Interviewer: A phenylalanine in a loop, with leucine, valine, proline and arginines for neighbours, marks this site on a bacterial nitrite transporter.

The target sequence is: MIDHNKYLAGRYLEGGRVWPFVDCYGLVLEVRRDLGLPDWPEWADIRAGDGSMVEVAGKWFPTLTPCEPEEGALIALYQGSEMRHVGVVVRCGASLEAMEITQKQRTICLPLHRLKRRFVRVEYYK

The starting minibinder, 86 residues long, is: NFKRRLKRRFDAGKGRMSPYAQRLVELFMEHLVNMVEKGRVNEKTIREAEEIKEEIVEEVRAAGDNATVPREVLEEAIRAFKAELQ

Modelled complex:
Amino acid sequence: MIDHNKYLAGRYLEGGRVWPFVDCYGLVLEVRRDLGLPDWPEWADIRAGDGSMVEVAGKWFPTLTPCEPEEGALIALYQGSEMRHVGVVVRCGASLEAMEITQKQRTICLPLHRLKRRFVRVEYYK
Amino acid sequence: NFKRRLKRRFDAGKGRMSPYAQRLVELFMEHLVNMVEKGRVNEKTIREAEEIKEEIVEEVRAAGDNATVPREVLEEAIRAFKAELQ
């Protein structure tokens, strides 16, 4: 069981992999670690803003299992053909929500259906 | 350029910082470089940079590491960041 209050203390820094300073992927890794899920690669040199995240996702996501939303799943968020952001599925009471962190916001949780208001395509991986 | 200026300052202080502090300072400098390259040097981003600096210093101190050198390096980085307004 994860402590959602922990994640409110996150501070977005692109490339961040050291809690509480994380980028979007760094948050995914921290939630997975707190859930006791298998380690994923850190991708320490990969950044959301320079195209390297898109390139790595294209090579790496095929090795993951596409899934329906479940606690700990990576959320891939696309605008057009490019993945622009990632988040992680968390359990909030009886429901599943998207947790994400961005430069403009600190950590937020929102209902999964709200994601398609801002992104053309949403995919889940485990 | 701005990135090289920050790198030189980081290198000058590196040996007096813990590995943990070095990693956080490096990420912070990368953040400032990104803001300069995107043309986002303004009152809001400067204020945010000051907040992040204080948070980094507190995390380094909470980890039991010396925070004086990291604070000095971050403060110099912010001064250089502010100078990019011009």
């Amino acid at each position: 069981m994860i402590d959602h209050n922990k994640y409110l203390a996150g501070r977005y820094l692109e490339g961040g992999r050291v809690w509480p300073f994380v980028d979007c992927y760094g948050l995914v890794l921290e939630v997975r670690r707190d859930l006791g899920l298998p380690d994923w690669p850190e991708w320490a040199d990969i950044r959301a803003g320079d195209g390297s995240m898109v390139e790595v996702a294209g090579k790496w996501f095929p090795t993951l299992t596409p899934c329906e939303p479940e606690e700990g799943a990576l959320i891939a968020l696309y605008q057009g053909s490019e993945m622009r952001h990632v988040g992680v599925v968390v359990r909030c009471g009886a429901s599943l929500e998207a947790m994400e962190i961005t430069q403009k916001q600190r950590t937020i949780c929102l209902p999964l259906h709200r994601l398609k208001r801002r992104f053309v395509r949403v995919e889940y991986y485990k | 350029n701005f990135k090289r200026r920050l790198k030189r300052r980081f290198d000058a202080g590196k040996g007096r910082m813990s590995p943990y502090a070095q990693r956080l300072v490096e990420l912070f400098m990368e953040h400032l470089v990104n803001m300069v390259e995107k043309g986002r040097v303004n009152e809001k981003t400067i204020r945010e940079a000051e907040e992040i600096k204080e948070e980094i210093v507190e995390e380094v101190r909470a980890a039991g590491d010396n925070a004086t050198v990291p604070r000095e390096v971050l403060e110099e980085a912010i001064r250089a960041f502010k100078a990019e307004l011009q």

How do they meet?

Designer: Binder helix 2 lies along target L13, G15, G16 and V18, while helix 3 faces target R11 and P20. Both reach that phenylalanine, F21. All structures and binding effects here are computed, not measured, and may be mistaken.

Interviewer: Each binder mutant is made from, and compared with, the incumbent, the best design so far. What does I52V/E55F do?

Designer: On helix 3, I52 rests against target R11 and L13, while E55 forms a salt bridge with R11 and touches F21. The pair of swaps is predicted to impair binding severely. No reliable bound arrangement emerges, so blaming the lost charge is only a guess.

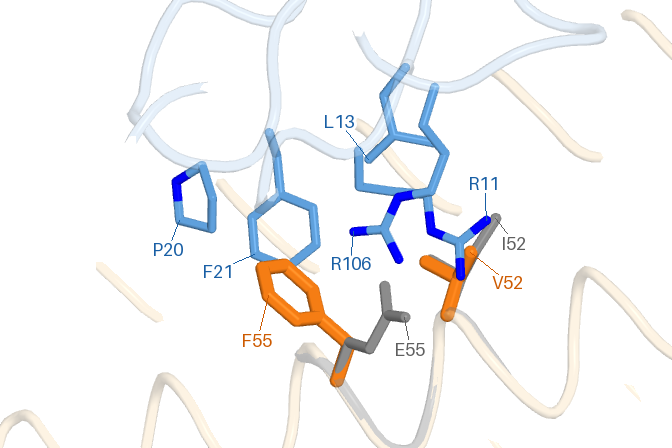
I52V/E55F overlaid on the earlier pose near target R11, L13 and F21, with old side chains gray, new ones orange and target residues blue. Each close-up shows one of several predicted models, with close polar atoms joined by dashes; only those that persist from model to model count as bonds in the text.

Interviewer: And E51D/E55Y?

Designer: Both helix 3 glutamates pair with target R11. The calculation strongly disfavors this mutant and cannot place it with confidence. Shortening one acid and removing the other may leave that arginine poorly matched.

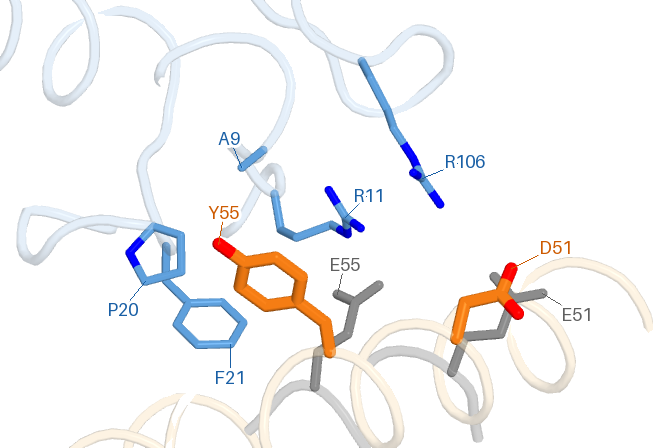
E51D/E55Y beside target R11, F21 and R106.

Interviewer: What about E59Y?

Designer: E59, further along helix 3, lies against target P20 and F21. This swap is predicted to improve binding greatly, and the mutant becomes the incumbent. Tyrosine touches the same residues, but its ring probably suits their nonpolar surfaces better than a carboxylate does.

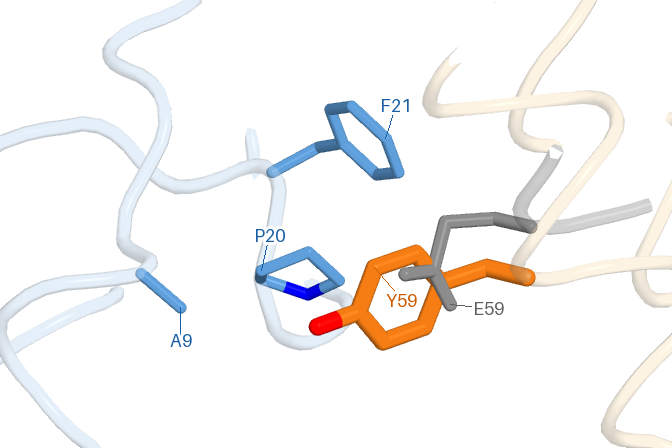
E59Y with target A9, P20 and F21.

Interviewer: How does I52H fare?

Designer: The isoleucine contacts target R11 and L13. With histidine, the design is expected to be a much weaker binder, and its placement is uncertain. A flat, polar ring may fit badly where a branched hydrocarbon sits.

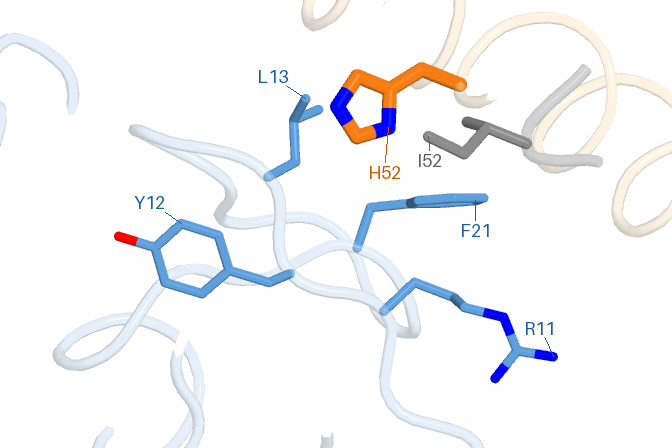
I52H among target R11, Y12, L13 and F21.

Interviewer: Take L24W/I52E.

Designer: L24 on helix 2 touches target V18 and F21, and I52 meets R11 and L13. Together the swaps are predicted to destabilize the complex badly, leaving no dependable structure. Crowding by tryptophan or a charge beside the target's leucine could be responsible.

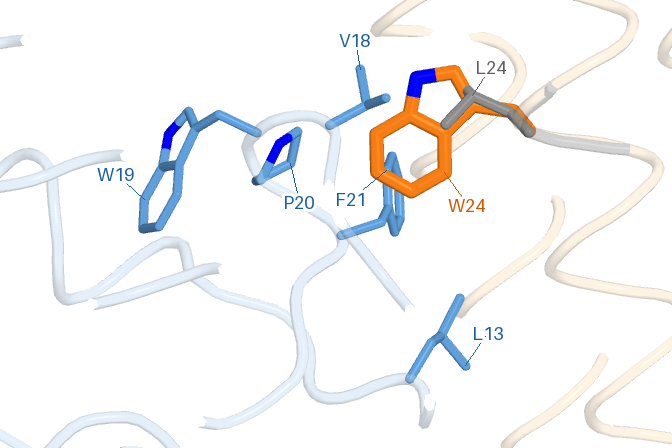
L24W superimposed on the earlier pose, near target V18, W19 and F21.

Interviewer: What happens with E30R/Y59V?

Designer: E30 on helix 2 pairs with target R47, and Y59 covers P20 and F21. The calculation disfavors this mutant. Arginine only grazes target G15 and A44, and valine keeps just P20. Binder Y20 gains a hydrogen bond to the backbone of target W19, but binder E51 loses its bridge to R11. Either the charge reversal or the smaller side chain could carry the cost.

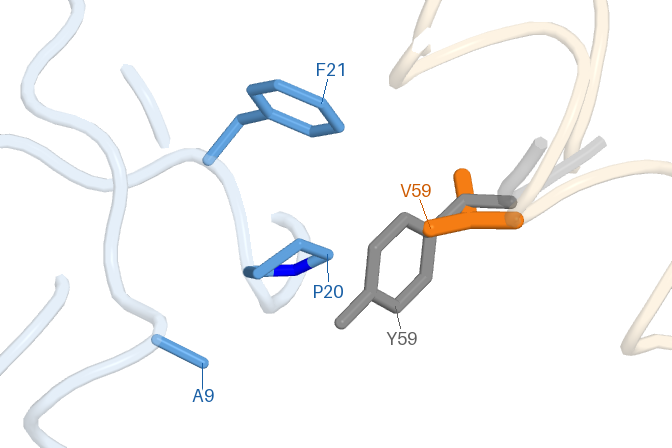
Y59V next to target A9, P20 and F21.

Interviewer: And R23K/E55W?

Designer: R23 on helix 2 leans on target V18 and pairs with E42, while E55 engages target R11 and F21. Binding is predicted to be greatly impaired, with no trustworthy pose. Lysine keeps its position's charge, so I suspect the bulky tryptophan more, though the effects are not separated.

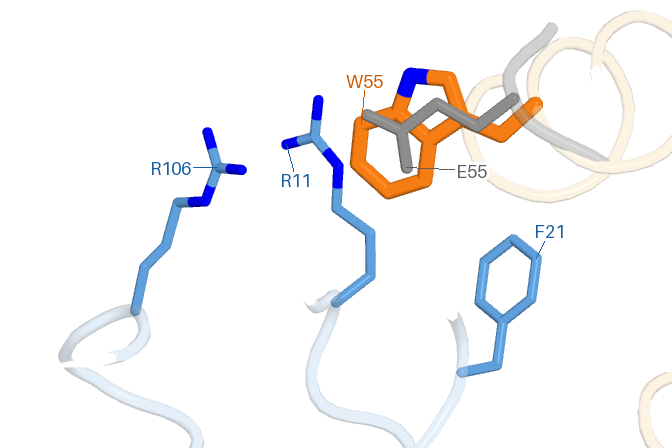
E55W alongside target R11, F21 and R106.

Interviewer: What does E30R do alone?

Designer: It replaces the partner of target R47, and the mutant is expected to be a weaker binder. The arginine hydrogen-bonds to the backbone of target A44, and binder N34 bonds to target E14. Apparently these do not repay the loss of a salt bridge.

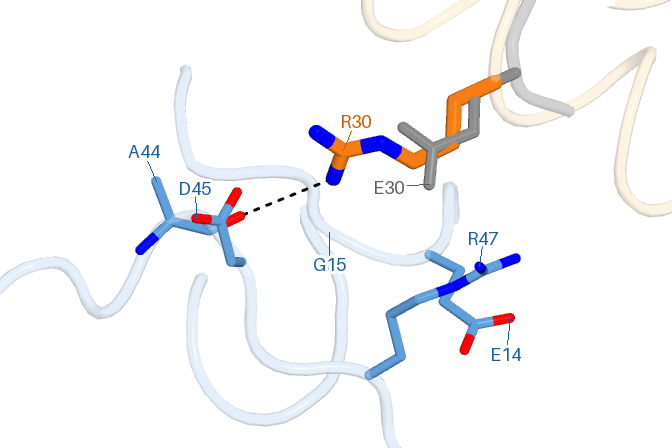
E30R near target E14, A44 and R47.

Interviewer: Consider E51Q/I52N.

Designer: E51 pairs with target R11, and I52 sits against R11 and L13. This combination is strongly disfavored by the calculation. Glutamine finds no lasting partner, while asparagine touches L13 and bonds to the backbone of target Y12. Binder L27 trades target G15 for V18, and binder E30 loses R47. The missing charge pairs and a more polar position 52 probably outweigh the new bond.

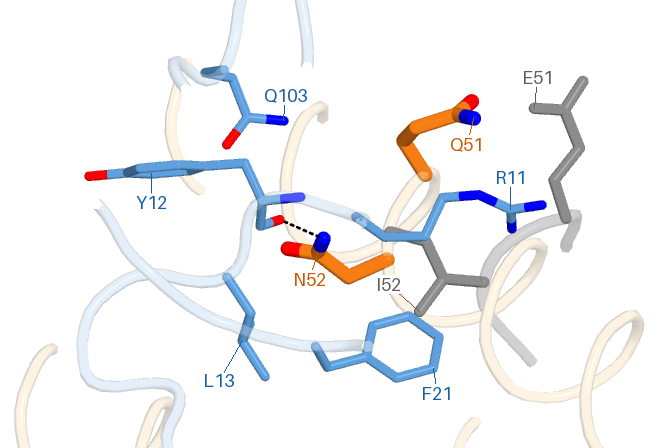
E51Q/I52N with target R11, Y12 and L13.

Interviewer: How about L24V/I52V?

Designer: L24 reaches target V18 and F21, and I52 reaches R11 and L13. The swaps are predicted to stabilize the complex, so both carry forward. V24 keeps only F21 and V52 only R11, while binder Y20 bonds to the backbone of target W19. Less bulk may let the helices settle more comfortably, but this mutant cannot say which swap helps.

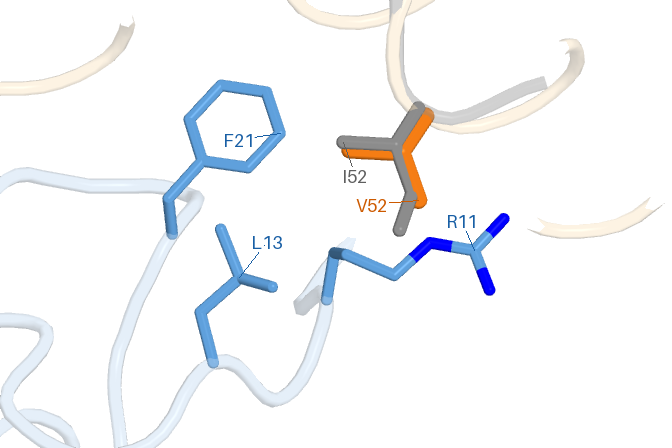
I52V beside target R11, L13 and F21.

Interviewer: What of V52I/Y59F?

Designer: In the incumbent, V52 touches target R11, and Y59 now touches only P20. The calculation favors this mutant, making it the new incumbent. Isoleucine regains target L13, and phenylalanine stays on P20. The gain may come from fuller packing at 52, from dropping the hydroxyl at 59, or both.

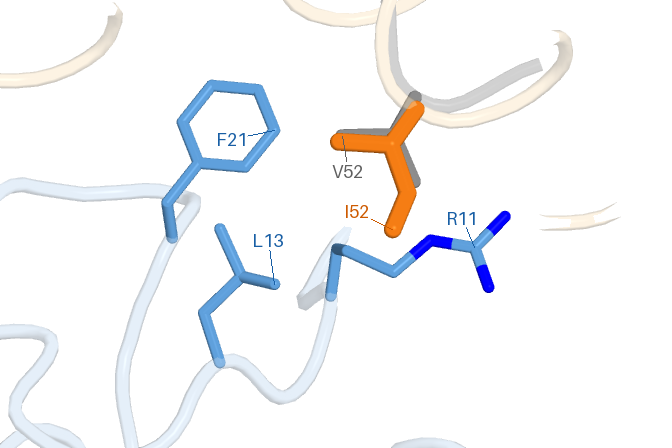
V52I with target R11, L13 and F21.

Interviewer: And L27Q/E30Y?

Designer: L27 on helix 2 lies across target L13, G15 and G16, and E30 pairs with R47. A much weaker binder is expected. Tyrosine makes no persistent contact. Glutamine touches target L13, G16 and V18 and bonds to the backbone of R17, V18 and F21. Binder K38 gains a bridge to target E14, and binder I52 moves from L13 to F21. These additions seemingly cannot replace the leucine and the acid.

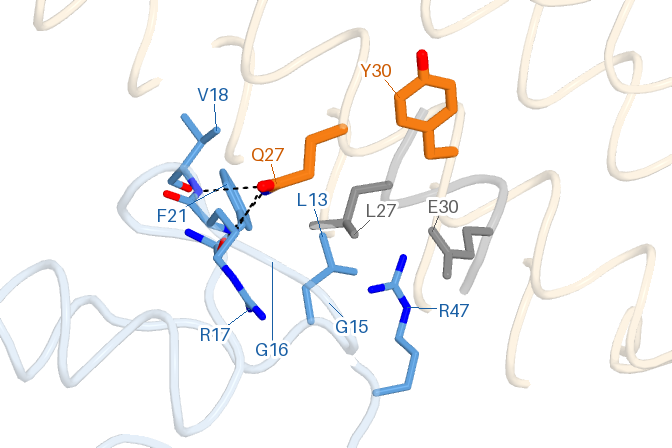
L27Q/E30Y near target L13, G16, V18 and R47.

Interviewer: What does L27W/E48W give?

Designer: L27 covers target L13 and the two glycines, while E48 on helix 3 pairs with target R11 in the incumbent. The swaps are predicted to destabilize the complex severely, and no convincing pose results. Tryptophan may be too large against the glycine backbone, and losing the acid may add to that.

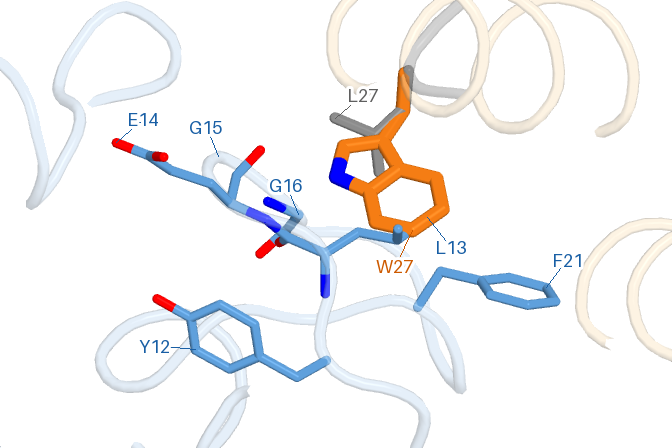
L27W laid onto the earlier pose by target L13, G15 and G16.

Interviewer: And L27Q by itself?

Designer: Again the leucine starts on target L13, G15 and G16. This swap alone is predicted to impair binding greatly. Glutamine makes the same backbone bonds as before, and binder K38 again pairs with target E14. However, binder R23 and E30 lose their salt bridges, and I52 leaves target L13 for F21. Burying an amide means stripping away its water, and accommodating it here seems to disturb other contacts too.

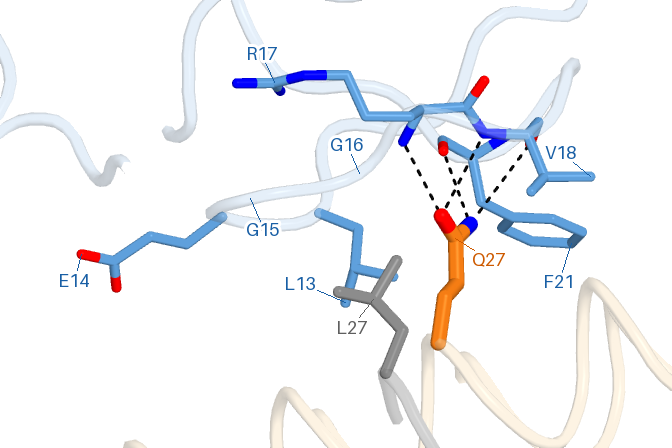
L27Q among target L13, G16, R17, V18 and F21.

Interviewer: How does H31W/E55G compare?

Designer: H31 on helix 2 touches target L13. E55 now bridges both target R11 and R106, besides touching F21. The mutant is heavily disfavored by the calculation, with no clear bound structure. Glycine removes the acid and tends to loosen helices, while tryptophan might crowd L13.

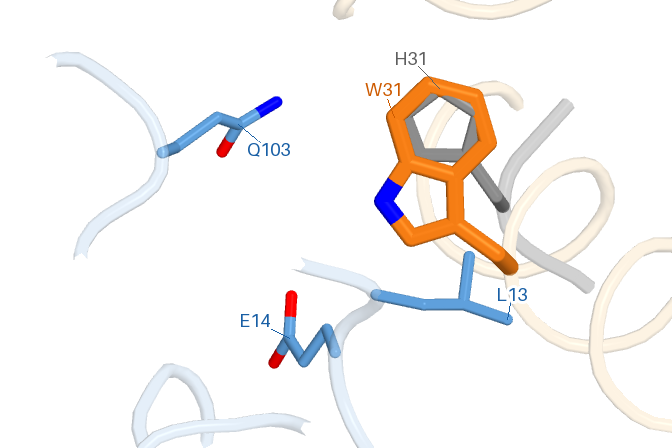
H31W near target L13, E14 and Q103.

Interviewer: What about V24L?

Designer: V24 contacts target F21. Restoring leucine is expected to give a far weaker binder. It keeps F21 and adds target V18, so the contacts do not explain the drop. Perhaps the longer side chain fits with some strain.

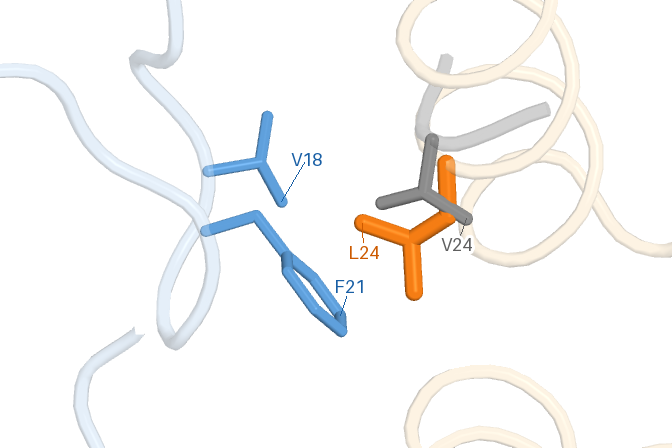
V24L with target V18 and F21.

Interviewer: Take E48Y/E55L.

Designer: Both acids pair with target R11, and E55 also meets R106 and F21. Replacing them is predicted to destabilize the complex greatly, and the binder has no well-defined placement. Uncharged side chains presumably serve those arginines poorly.

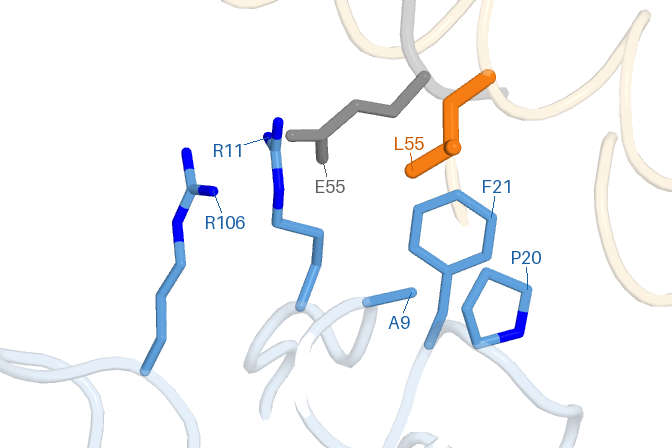
E55L beside target R11, F21 and R106.

Interviewer: And V24L/I52L?

Designer: V24 rests on target F21, and I52 on R11 and L13. The calculation strongly disfavors the pair. L24 adds target V18, and L52 exchanges R11 for F21. Binder E51 loses its bridge to R11, E55 loses R106 while pressing against R11, and L27 leaves target G15. Since V24L is very costly alone, the effect of I52L remains unclear.

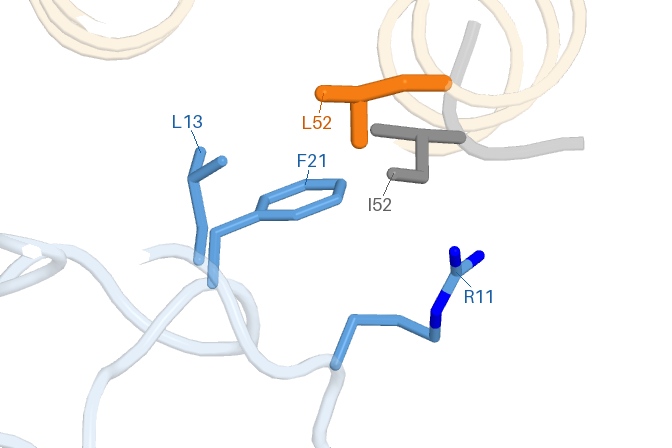
I52L among target R11, L13 and F21.

Interviewer: What happens with L27H/F59I?

Designer: L27 spans target L13, G15 and G16, and F59 sits on P20. These swaps are predicted to impair binding sharply. Isoleucine keeps P20, while histidine touches target L13, G16, V18 and F21 and bonds to the R17 backbone. The binder shifts: its F28 and H31 meet F21 and its E30 meets L13, but V24 leaves F21, H31 leaves L13 and Y20 loses its bond to W19. A polar ring at 27 may drive that rearrangement, though neither swap is isolated.

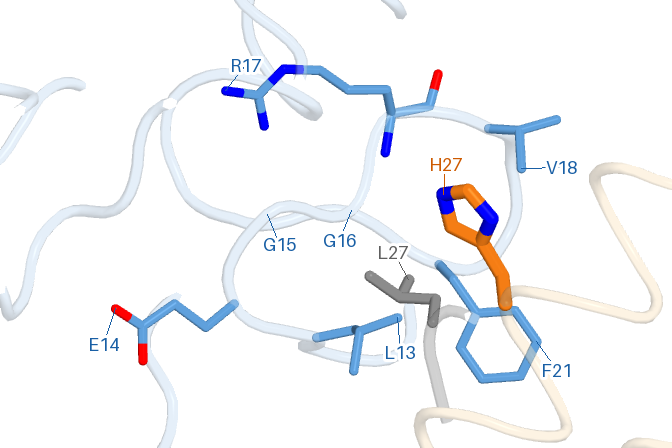
L27H near target L13, G16, R17, V18 and F21.

Interviewer: Which design comes out best overall?

Designer: The incumbent produced by V52I/Y59F. It differs from the start by L24V/E59F, has a confidently modelled interface and is expected to be a much stronger binder.

Its sequence is: NFKRRLKRRFDAGKGRMSPYAQRVVELFMEHLVNMVEKGRVNEKTIREAEEIKEEIVEFVRAAGDNATVPREVLEEAIRAFKAELQ

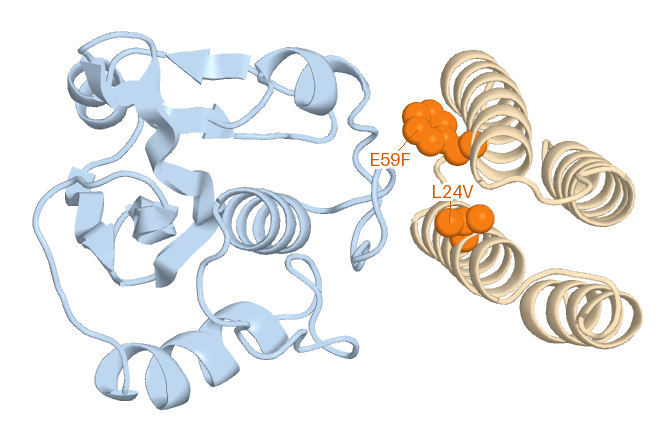
The final complex, with the target pale blue, the binder pale orange and the L24V/E59F side chains as orange spheres.

Interviewer: So what does this target want from a binder?

Designer: The predictions favor a nonpolar centre of carefully sized side chains: L27 over target L13 and the glycines, I52 against target R11 and L13, and valine rather than leucine at 24, against target F21. They also favor an aromatic ring at 59, on target P20. Binder Y20, H31 and I56 complete the packing on target V18, L13 and F21 respectively, though none is varied alone.

Around that centre, they favor complementary charges: binder E48, E51 and E55 around target R11, with E55 also reaching R106, binder E30 opposite target R47, and binder R23 opposite target E42. Every mutant lacking E55 is strongly disfavored, although each carries a second swap.

The predictions argue against polar residues at 27 or 52, even when they add hydrogen bonds, and against reversing the charge at 30. Tryptophan also fares badly wherever it is introduced, always in paired swaps. Here, side chains that fit and preserve the salt bridges are favored over ones that simply touch more of the target.